# Fitting a nanobody to DNA polymerase III subunit delta

How can a binder grip a surface that mixes charged side chains, hydrophobic patches and exposed backbone? Covering nonpolar atoms helps, but polar groups stripped of water need new partners. That is the problem at this site on DNA polymerase III subunit delta from Synergistota.

Target sequence: MSVFSSVLNTEGISEQRDASWKDSSAWKRLLFLASRGAFPHSCAVVIDENLHMHAALGIVRVLLCVNGSGDDDCRVCSAWSGERHPDLVYCGAPSKPPSIDECREIIDAMAYRPVVSSKRVAVVFSADRMMLPAANSLLKLAEEPPEYVHMLFLLTDEKLFLPTLRSRSWSVSLPVPRSGESMPPPQTEEEWIRWIEKNAKSEVDELIVLFAPWISYEVERGAYDKAAALERIRLLIQTKRLSRTMVLDLIVLALKEGIVFEHSFGDLW

Starting nanobody: QVQLVESGGGLVQAGGSLRLSCAASGSDFSYDTFGWYRQAPGKQRELVAAITANGITNYADSVKGRFTLSRDNAKNTVYLQMNSLKPEDTAVYYCNVNGYRSYWGQGTQVTVSS

In silico complex, binder last:
């Protein structure tokens, strides 16, 4: 267990029940360290696979920014083009662990100084699923990084992360249900009120992560109408541009109020 | 497959000029950063000039005012105009493109005689 994990409050049990991961103290502490130039050279973030890119970009934008804001008019922030930045290199992709060749390319890329910022970042996706040779290839860079290098490992299951990389990395778990877990939605009026307040500003991508665990829970208890409503809301999100307010309203109507939607949710707008 | 092909290198007298070209193929590079690096014998490879997708340029101090980097997105090509060349500019010049991944060319020799 790393000292960094102790400093970051990774014990947010109540946060795991009903909080947006961006509101967690663990996330805020990560961004604080990134903004102050105190971010570790190797950091491992444990979060649901569907959120790996969001978490990575949230950290990298702040880490590279001259002012620590992650979104201002500084020269470094102006160099972003979508998800690409001259001082950011990706290794693998979400749900696709990198090969040893991709890891070797990262090692080569990190040997050169940054282009527009003071730092160069390697984002290593699905690092807990790397084959042993690929994971081993990164050990020297993690042990003796150039002073401008940061490696950010995105993990779904920390137990699968190579122990020697883990021992050289600061690990932080963000409070989001893991893939495959069954988790109940809010069960009482008070729980719903707290959940709605905490999620009023959550992005649609953050809300949709809760659907699989909720569907699993409702199916296990035989509430197939609620599970079906969640699947239809998920389809609407994939096929239409729904605001977070509309998604929140649909969730509440389906799960809290138990309102049956006729035919297609597409008729709601 | 991604390929980067450098051209335009050669032998030139001090004070002369050369224009390097790097043609990239195998992907859409309109959102990526192109760069030129150089490596002199016995030295580490160093950044010479880079141009981002948004047109932000960065030049090494040793080449500012003498070298000009430009890009042609329609041709996926970047150009390095090197004026007022000095013997210390002698090196192998490598093209780089950086986006989701980083790719390198095989290099072109520039030799500046005194």
């Amino acid at each position: 267990m790393s000292v960094f994990s102790s400093v970051l409050n990774t014990e947010g049990i109540s946060e795991q029940r009903d909080a947006s991961w961006k509101d967690s103290s663990a996330w805020k502490r990560l961004l604080f360290l990134a903004s102050r130039g105190a971010f570790p050279h190797s950091c491992a973030v444990v979060i649901d696979e569907n959120l790996h890119m969001h978490a990575a970009l949230g950290i990298v934008r702040v880490l590279l920014c001259v002012n620590g804001s992650g979104d201002d008019d500084c020269r470094v922030c102006s160099a972003w083009s979508g998800e690409r930045h001259p001082d950011l290199v990706y290794c693998g992709a979400p749900s696709k662990p990198p090969s040893i060749d991709e890891c070797r390319e990262i090692i080569d890329a990190m040997a050169y100084r940054p282009v527009v910022s003071s730092k160069r970042v390697a984002v290593v996706f699905s690092a807990d699923r790397m084959m042993l040779p690929a994971a081993n290839s990164l050990l020297k860079l993690a042990e003796e990084p150039p002073e401008y290098v940061h490696m950010l490992f995105l993990l779904t299951d920390e137990k699968l992360f190579l122990p020697t990389l883990r021992s050289r990395s600061w690990s932080v778990s963000l409070p989001v249900p893991r893939s495959g877990e069954s988790m109940p939605p809010p069960q009482t009026e008070e729980e719903w009120i707290r959940w709605i307040e905490k999620n009023a500003k959550s992005e649609v991508d953050e809300l949709i992560v809760l659907f699989a665990p909720w569907i699993s829970y409702e199916v296990e208890r035989g509430a197939y109408d609620k599970a079906a409503a969640l699947e239809r809301i998920r389809l609407l999100i994939q096929t239409k541009r729904l605001s977070r307010t509309m998604v929140l309203d649909l969730i509440v109507l389906a799960l809290k109020e138990g309102i049956v939607f006729e035919h297609s949710f597409g008729d709601l707008w | 497959q991604v390929q980067l092909v450098e051209s335009g290198g050669g032998l030139v007298q001090a004070g002369g000029s050369l224009r390097l070209s790097c043609a990239a193929s195998g992907s859409d590079f309109s959102y990526d950063t192109f760069g030129w690096y150089r490596q002199a014998p016995g030295k580490q490879r160093e950044l010479v000039a880079a141009i981002t997708a948004n047109g932000i340029t960065n030049y090494a101090d040793s080449v500012k005012g003498r070298f000009t980097l430009s890009r042609d997105n329609a041709k996926n090509t970047v150009y390095l105009q090197m004026n007022s060349l000095k013997p210390e500019d002698t090196a192998v010049y490598y093209c780089n493109v950086n986006g989701y991944r980083s790719y390198w060319g095989q290099g072109t020799q520039v030799t500046v005689s005194s």

All structures and binding effects here are model predictions, not experimental findings. Numbering is sequential along each chain, without an antibody scheme. Every replacement is in the nanobody, and each candidate is compared with the baseline, the best design so far.

## 1. Y31F/Y100N

What follows from Y31F in CDR1 and Y100N in CDR3?

Result: A large predicted loss. Y31 originally rests against target S81 and R84. Y100 hydrogen-bonds to target E83, contacts R84 and Y90, and pairs backbones with Y90. The candidate cannot be placed reliably, leaving the cause uncertain.

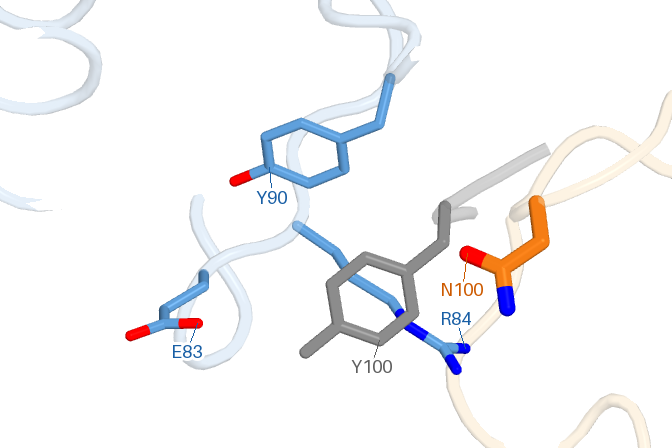
Y100N near target E83, R84 and Y90, with old side chains gray, new ones orange and target residues blue. Only one of the repeated predictions is pictured each time, with dashes for its possible hydrogen bonds; the text goes by what most predictions agree on, which may be fewer bonds.

## 2. A53V/R101L

What do A53V in CDR2 and R101L in CDR3 do?

Result: The pair is predicted to weaken binding sharply. A53 only grazes target S81, while R101 forms a salt bridge with target E105. Leucine cannot supply that charge, but without a dependable pose neither replacement can be singled out.

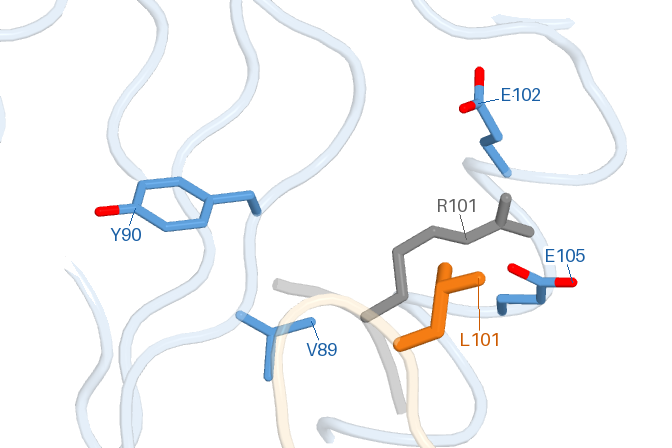
R101L near target V89, Y90, E102 and E105.

## 3. Y100A/R101S

How does CDR3 respond to Y100A/R101S?

Result: The modelled interaction gets much weaker. No trustworthy arrangement emerges. Plausibly, such short side chains cannot cover the surface that tyrosine and arginine reach, including target E83 and E105.

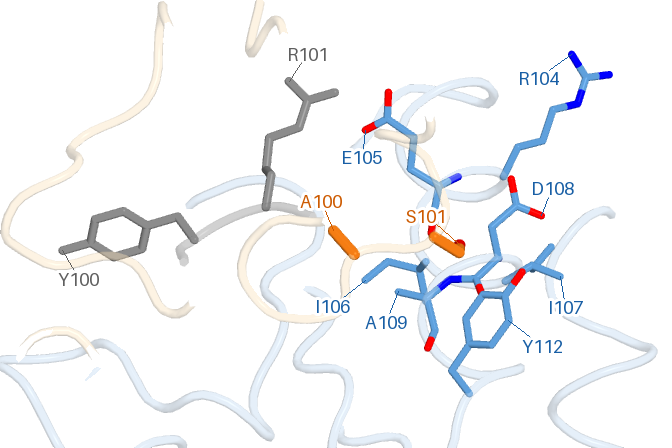
Y100A/R101S laid onto the baseline pose, near target R104 through A109 and Y112.

## 4. T33S/A53H

What happens with T33S in CDR1 and A53H in CDR2?

Result: A predicted gain. S33 keeps threonine's contact with target P86. Where alanine hardly reaches, H53 lies against target A79 and S81 and hydrogen-bonds to the W80 backbone. A ring that both packs and bonds may suit this loop.

Neighbors shift too. Binder D28 gains a salt bridge to target R84, and binder Y31 trades its R84 contact for a backbone hydrogen bond to S81. Binder I56 leaves target S78 and A79. Both replacements enter the baseline.

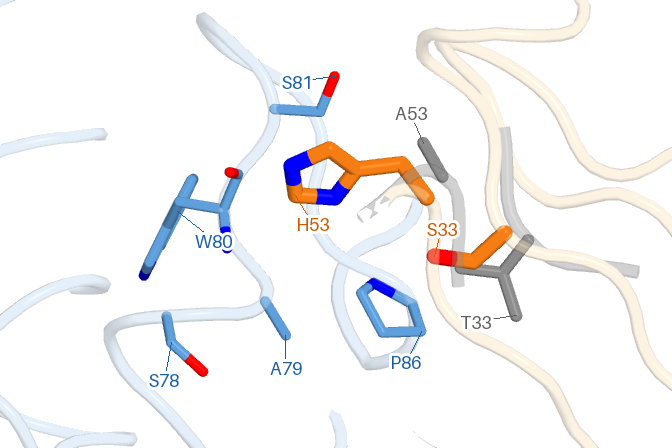
T33S/A53H beside target S78 through S81 and P86.

## 5. Y31F/Y100I

Where does Y31F lead when paired with Y100I?

Result: This candidate scores far below the baseline in predicted binding. F31 keeps the backbone bond to target S81. I100 retains the contacts with target R84 and Y90 but loses E83, suggesting that tyrosine's reach and hydroxyl matter.

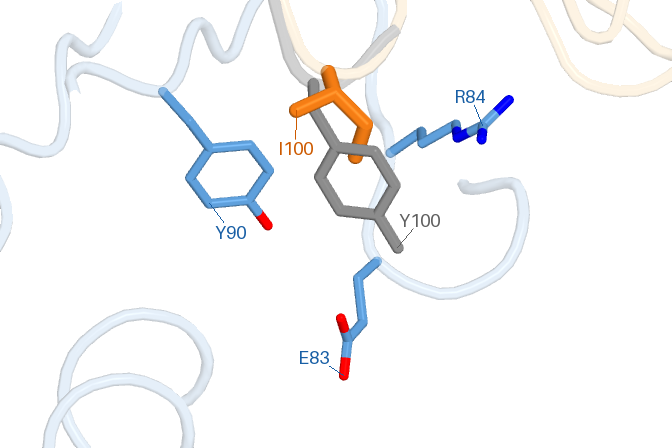
Y100I near target E83, R84 and Y90.

## 6. D28P/T52S

What comes of D28P in CDR1 and T52S in CDR2?

Result: A steep predicted loss, with no credible pose. Proline removes the charge facing target R84 and constrains the backbone, either of which could hurt. T52 only skims target A79, P86 and V116, so its part is unclear.

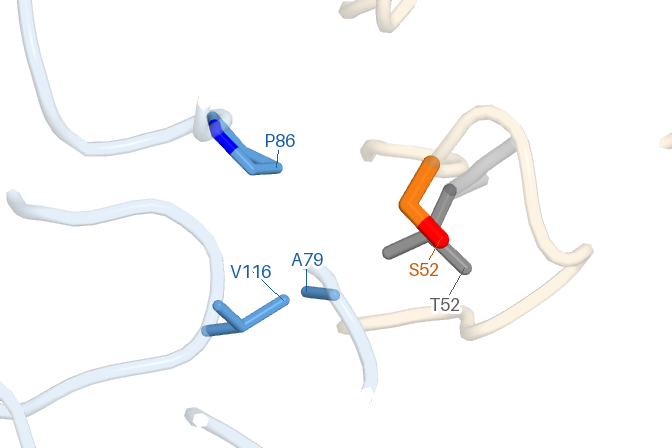
T52S near target A79, P86 and V116.

## 7. N98Y/S102T

How does CDR3 take N98Y/S102T?

Result: The modelled interaction gets stronger. N98 hydrogen-bonds to the backbone of target P86, whereas Y98 settles against P86 and V115, a nonpolar patch that plausibly suits a ring. T102, like serine, just brushes target V89 and A109. Binder D28 and A50 lose some packing, against target R84 and V115 respectively. Both replacements carry forward.

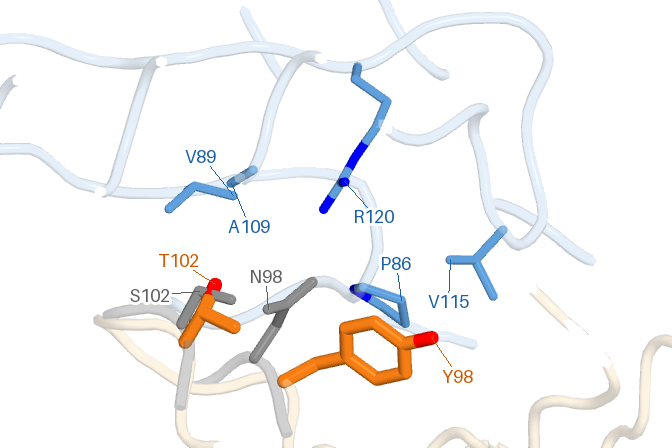
N98Y/S102T near target P86, V89, A109, V115 and R120.

## 8. R101D/T102R

What if R101D/T102R rearranges the charges in CDR3?

Result: The change is predicted to diminish binding greatly, and the placement becomes uncertain. Aspartate may repel target E105, arginine's former partner, while R102 could bring awkward bulk and charge toward nonpolar V89 and A109.

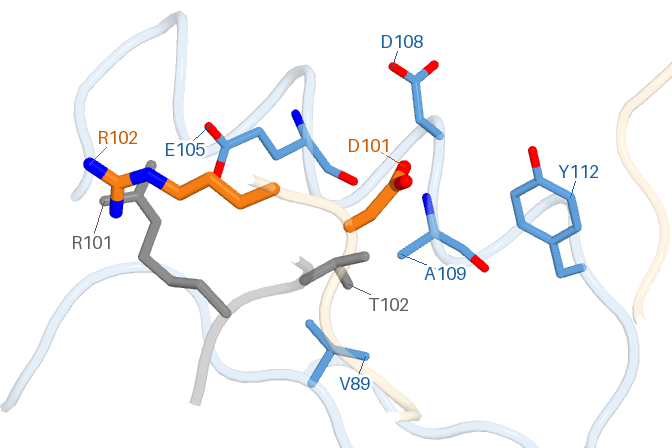
R101D/T102R laid onto the baseline pose, near target V89, E105, D108, A109 and Y112.

## 9. I56V/N58D

What effect does I56V/N58D have on CDR2?

Result: Predicted binding falls far below the baseline. The shorter V56 scarcely reaches target R75, which isoleucine lies against, and binder T57 loses its backbone bond to R75. D58 gives up asparagine's bond to the target V115 backbone. This whole edge appears to loosen.

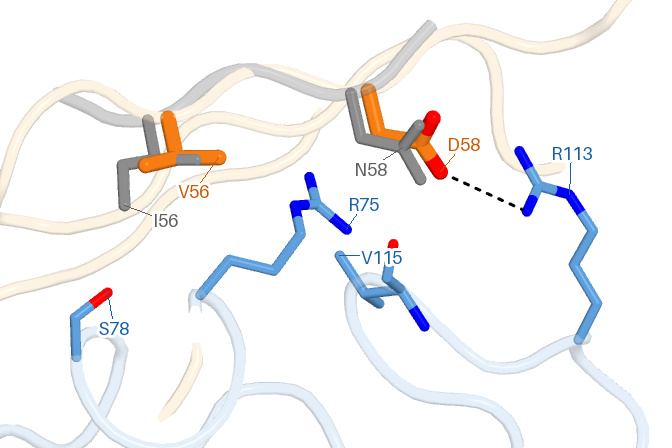
I56V/N58D near target R75, S78, R113 and V115.

## 10. T52A/Y98D

How does T52A in CDR2 combine with Y98D in CDR3?

Result: A large predicted loss, and no reliable pose. T52 makes only glancing contacts. Aspartate at 98 would put a charge where the ring covers target P86 and V115, a possible cost of shedding water without finding a partner.

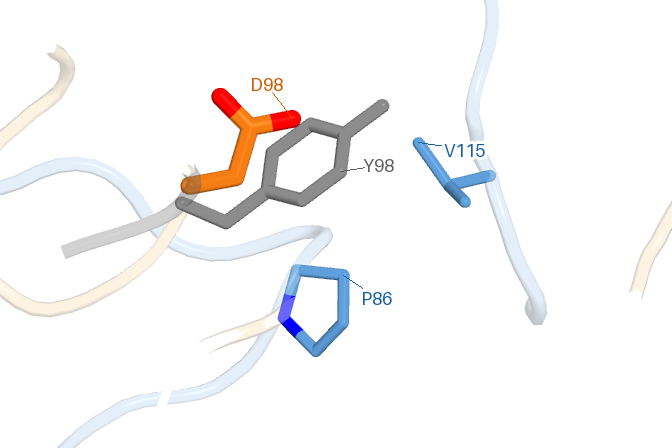
Y98D laid onto the baseline pose, near target P86 and V115.

## 11. A50V/Y98V

What do valines do in A50V/Y98V, spanning CDR2 and CDR3?

Result: The modelled interaction gets far weaker. V50 presses against target V115, which alanine only grazes, while V98 keeps P86 but loses V115. Binder R101 gains packing with target E102 and E105, yet binder Y100 loses its packing and backbone pairing with target Y90. That disruption may be the main cost.

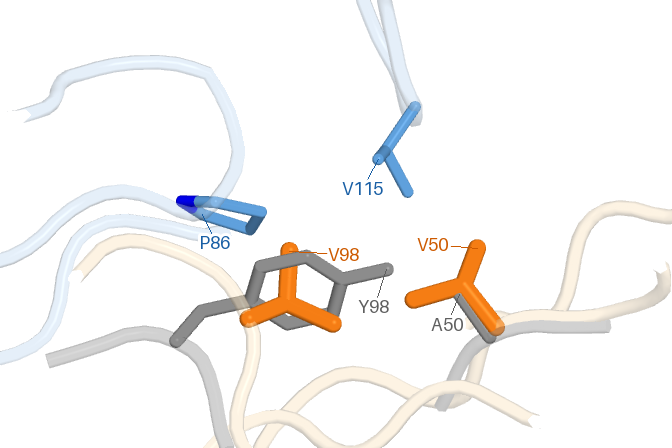
A50V/Y98V near target P86 and V115.

## 12. Y98F/Y100E

What becomes of CDR3 with Y98F/Y100E?

Result: These replacements are predicted to weaken binding markedly. F98 preserves the contacts with target P86 and V115. E100 holds target Y90 but loses E83 and R84. Position 100 is the likelier cause, since glutamate lacks the ring and may repel E83.

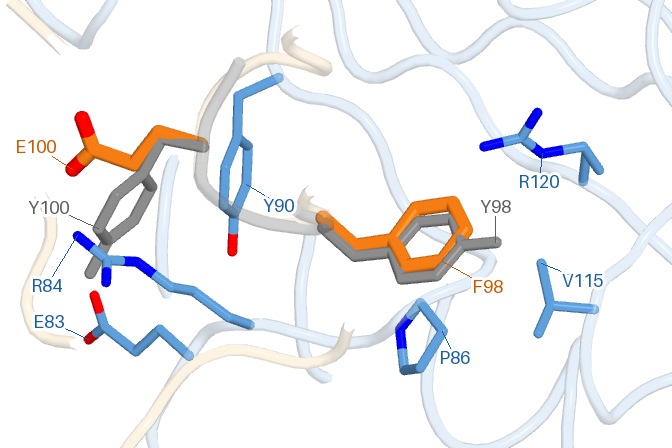
Y98F/Y100E near target E83, R84, P86, Y90, V115 and R120.

## 13. Y31T/Y100S

What about small hydroxyl side chains, as in Y31T/Y100S?

Result: The candidate scores far below the baseline in the model. T31 keeps the backbone bond to target S81 and adds hydrogen bonding to R84. S100, however, loses target E83 and R84 and barely reaches V89 and Y90. A hydroxyl without the ring's reach seems insufficient.

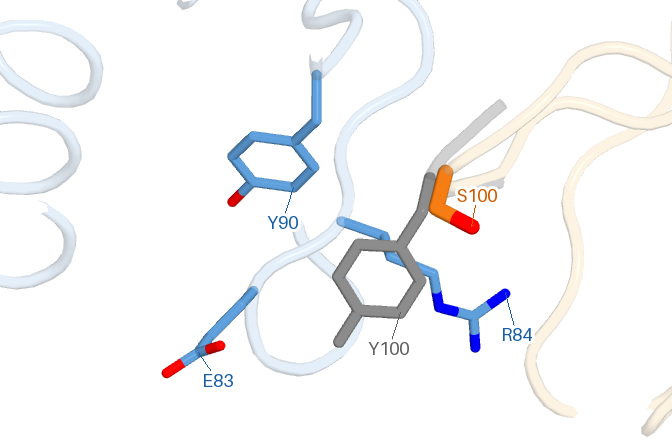
Y100S near target E83, R84 and Y90.

## 14. N58I/R101Y

What follows from N58I in CDR2 and R101Y in CDR3?

Result: The pair is predicted to boost binding. I58 exchanges the bond to the target V115 backbone for hydrophobic contact with V116. Y101 gives up the salt bridge to target E105, lies against Y90 and hydrogen-bonds to the G92 backbone. Close packing may be worth more here than the old polar links. Both join the baseline.

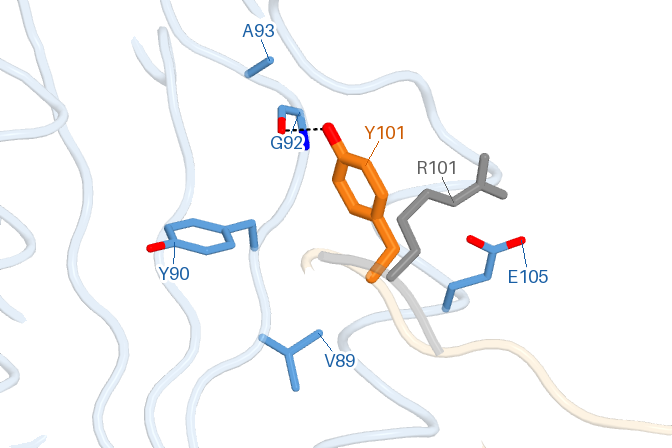
R101Y near target V89, Y90, G92, A93 and E105.

## 15. Y31L/T52D

How does the design respond to Y31L in CDR1 and T52D in CDR2?

Result: A severe predicted loss, with the pose unresolved. Y31's bond to target S81 uses its backbone, which leucine could also offer. D52 may be unwelcome beside nonpolar target A79, P86 and V116, though this remains an inference.

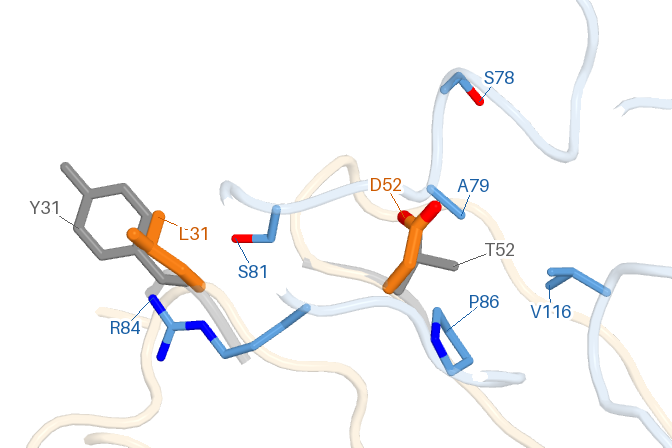
Y31L/T52D laid onto the baseline pose, near target S78, A79, S81, R84, P86 and V116.

## 16. Y98T/T102I

What does Y98T/T102I do in CDR3?

Result: Predicted binding is essentially unchanged. T98 keeps target P86 but loses V115. I102 nestles against target V89, which threonine only brushes, and binder S33 picks up contact with P86. These changes may offset each other. The baseline stays.

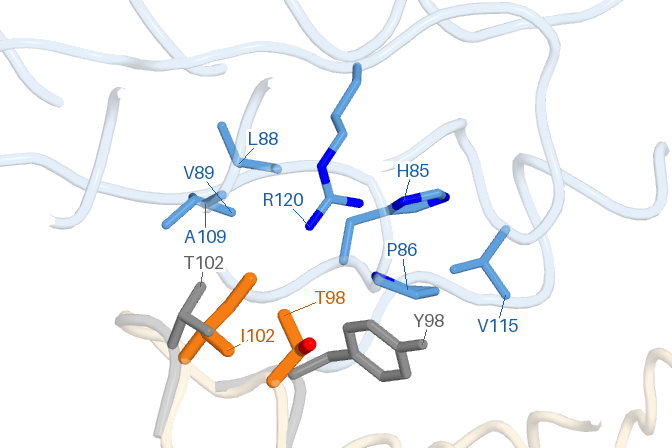
Y98T/T102I near target H85, P86, L88, V89, A109, V115 and R120.

## What does this target want?

The best design is candidate 14, carrying T33S/A53H/N58I/N98Y/R101Y/S102T. It has a confidently modelled interface and is predicted to bind far better than the starting nanobody.

Final sequence: QVQLVESGGGLVQAGGSLRLSCAASGSDFSYDSFGWYRQAPGKQRELVAAITHNGITIYADSVKGRFTLSRDNAKNTVYLQMNSLKPEDTAVYYCNVYGYYTYWGQGTQVTVSS

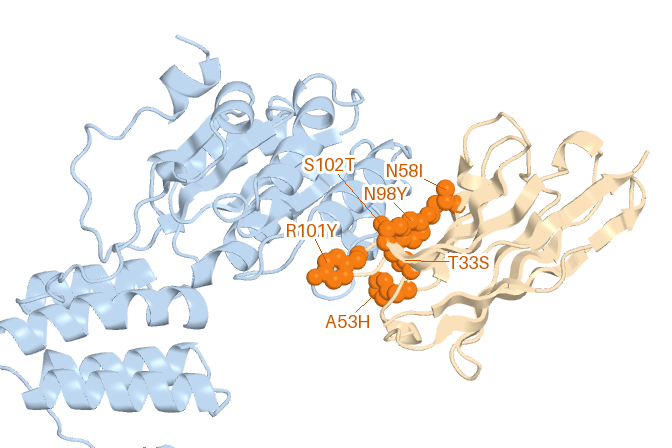
The final complex, with the target pale blue, the binder pale orange and changed side chains as orange spheres.

The predictions favor rings that both pack and hydrogen-bond: binder H53 at target A79 through S81, Y100 across E83, R84 and Y90, and Y101 at Y90 and G92. Every candidate replacing Y100 fares much worse, although none changes it alone.

They also favor nonpolar cover, with binder I58 on target V116 and Y98 on P86 and V115, though threonine at 98 is tolerated alongside I102. Binder D28 and D32 supply negative charge for target R84. Binder Y31, N54, I56 and T57 hold target S81, S78 and R75, while framework Y37, R45 and W104 meet target Y112.

The models argue against shrinking position 100, disturbing its backbone pairing with target Y90, or placing acids at binder 52, 58, 98, 100 or 101. Because replacements come in pairs, each preference remains an inference.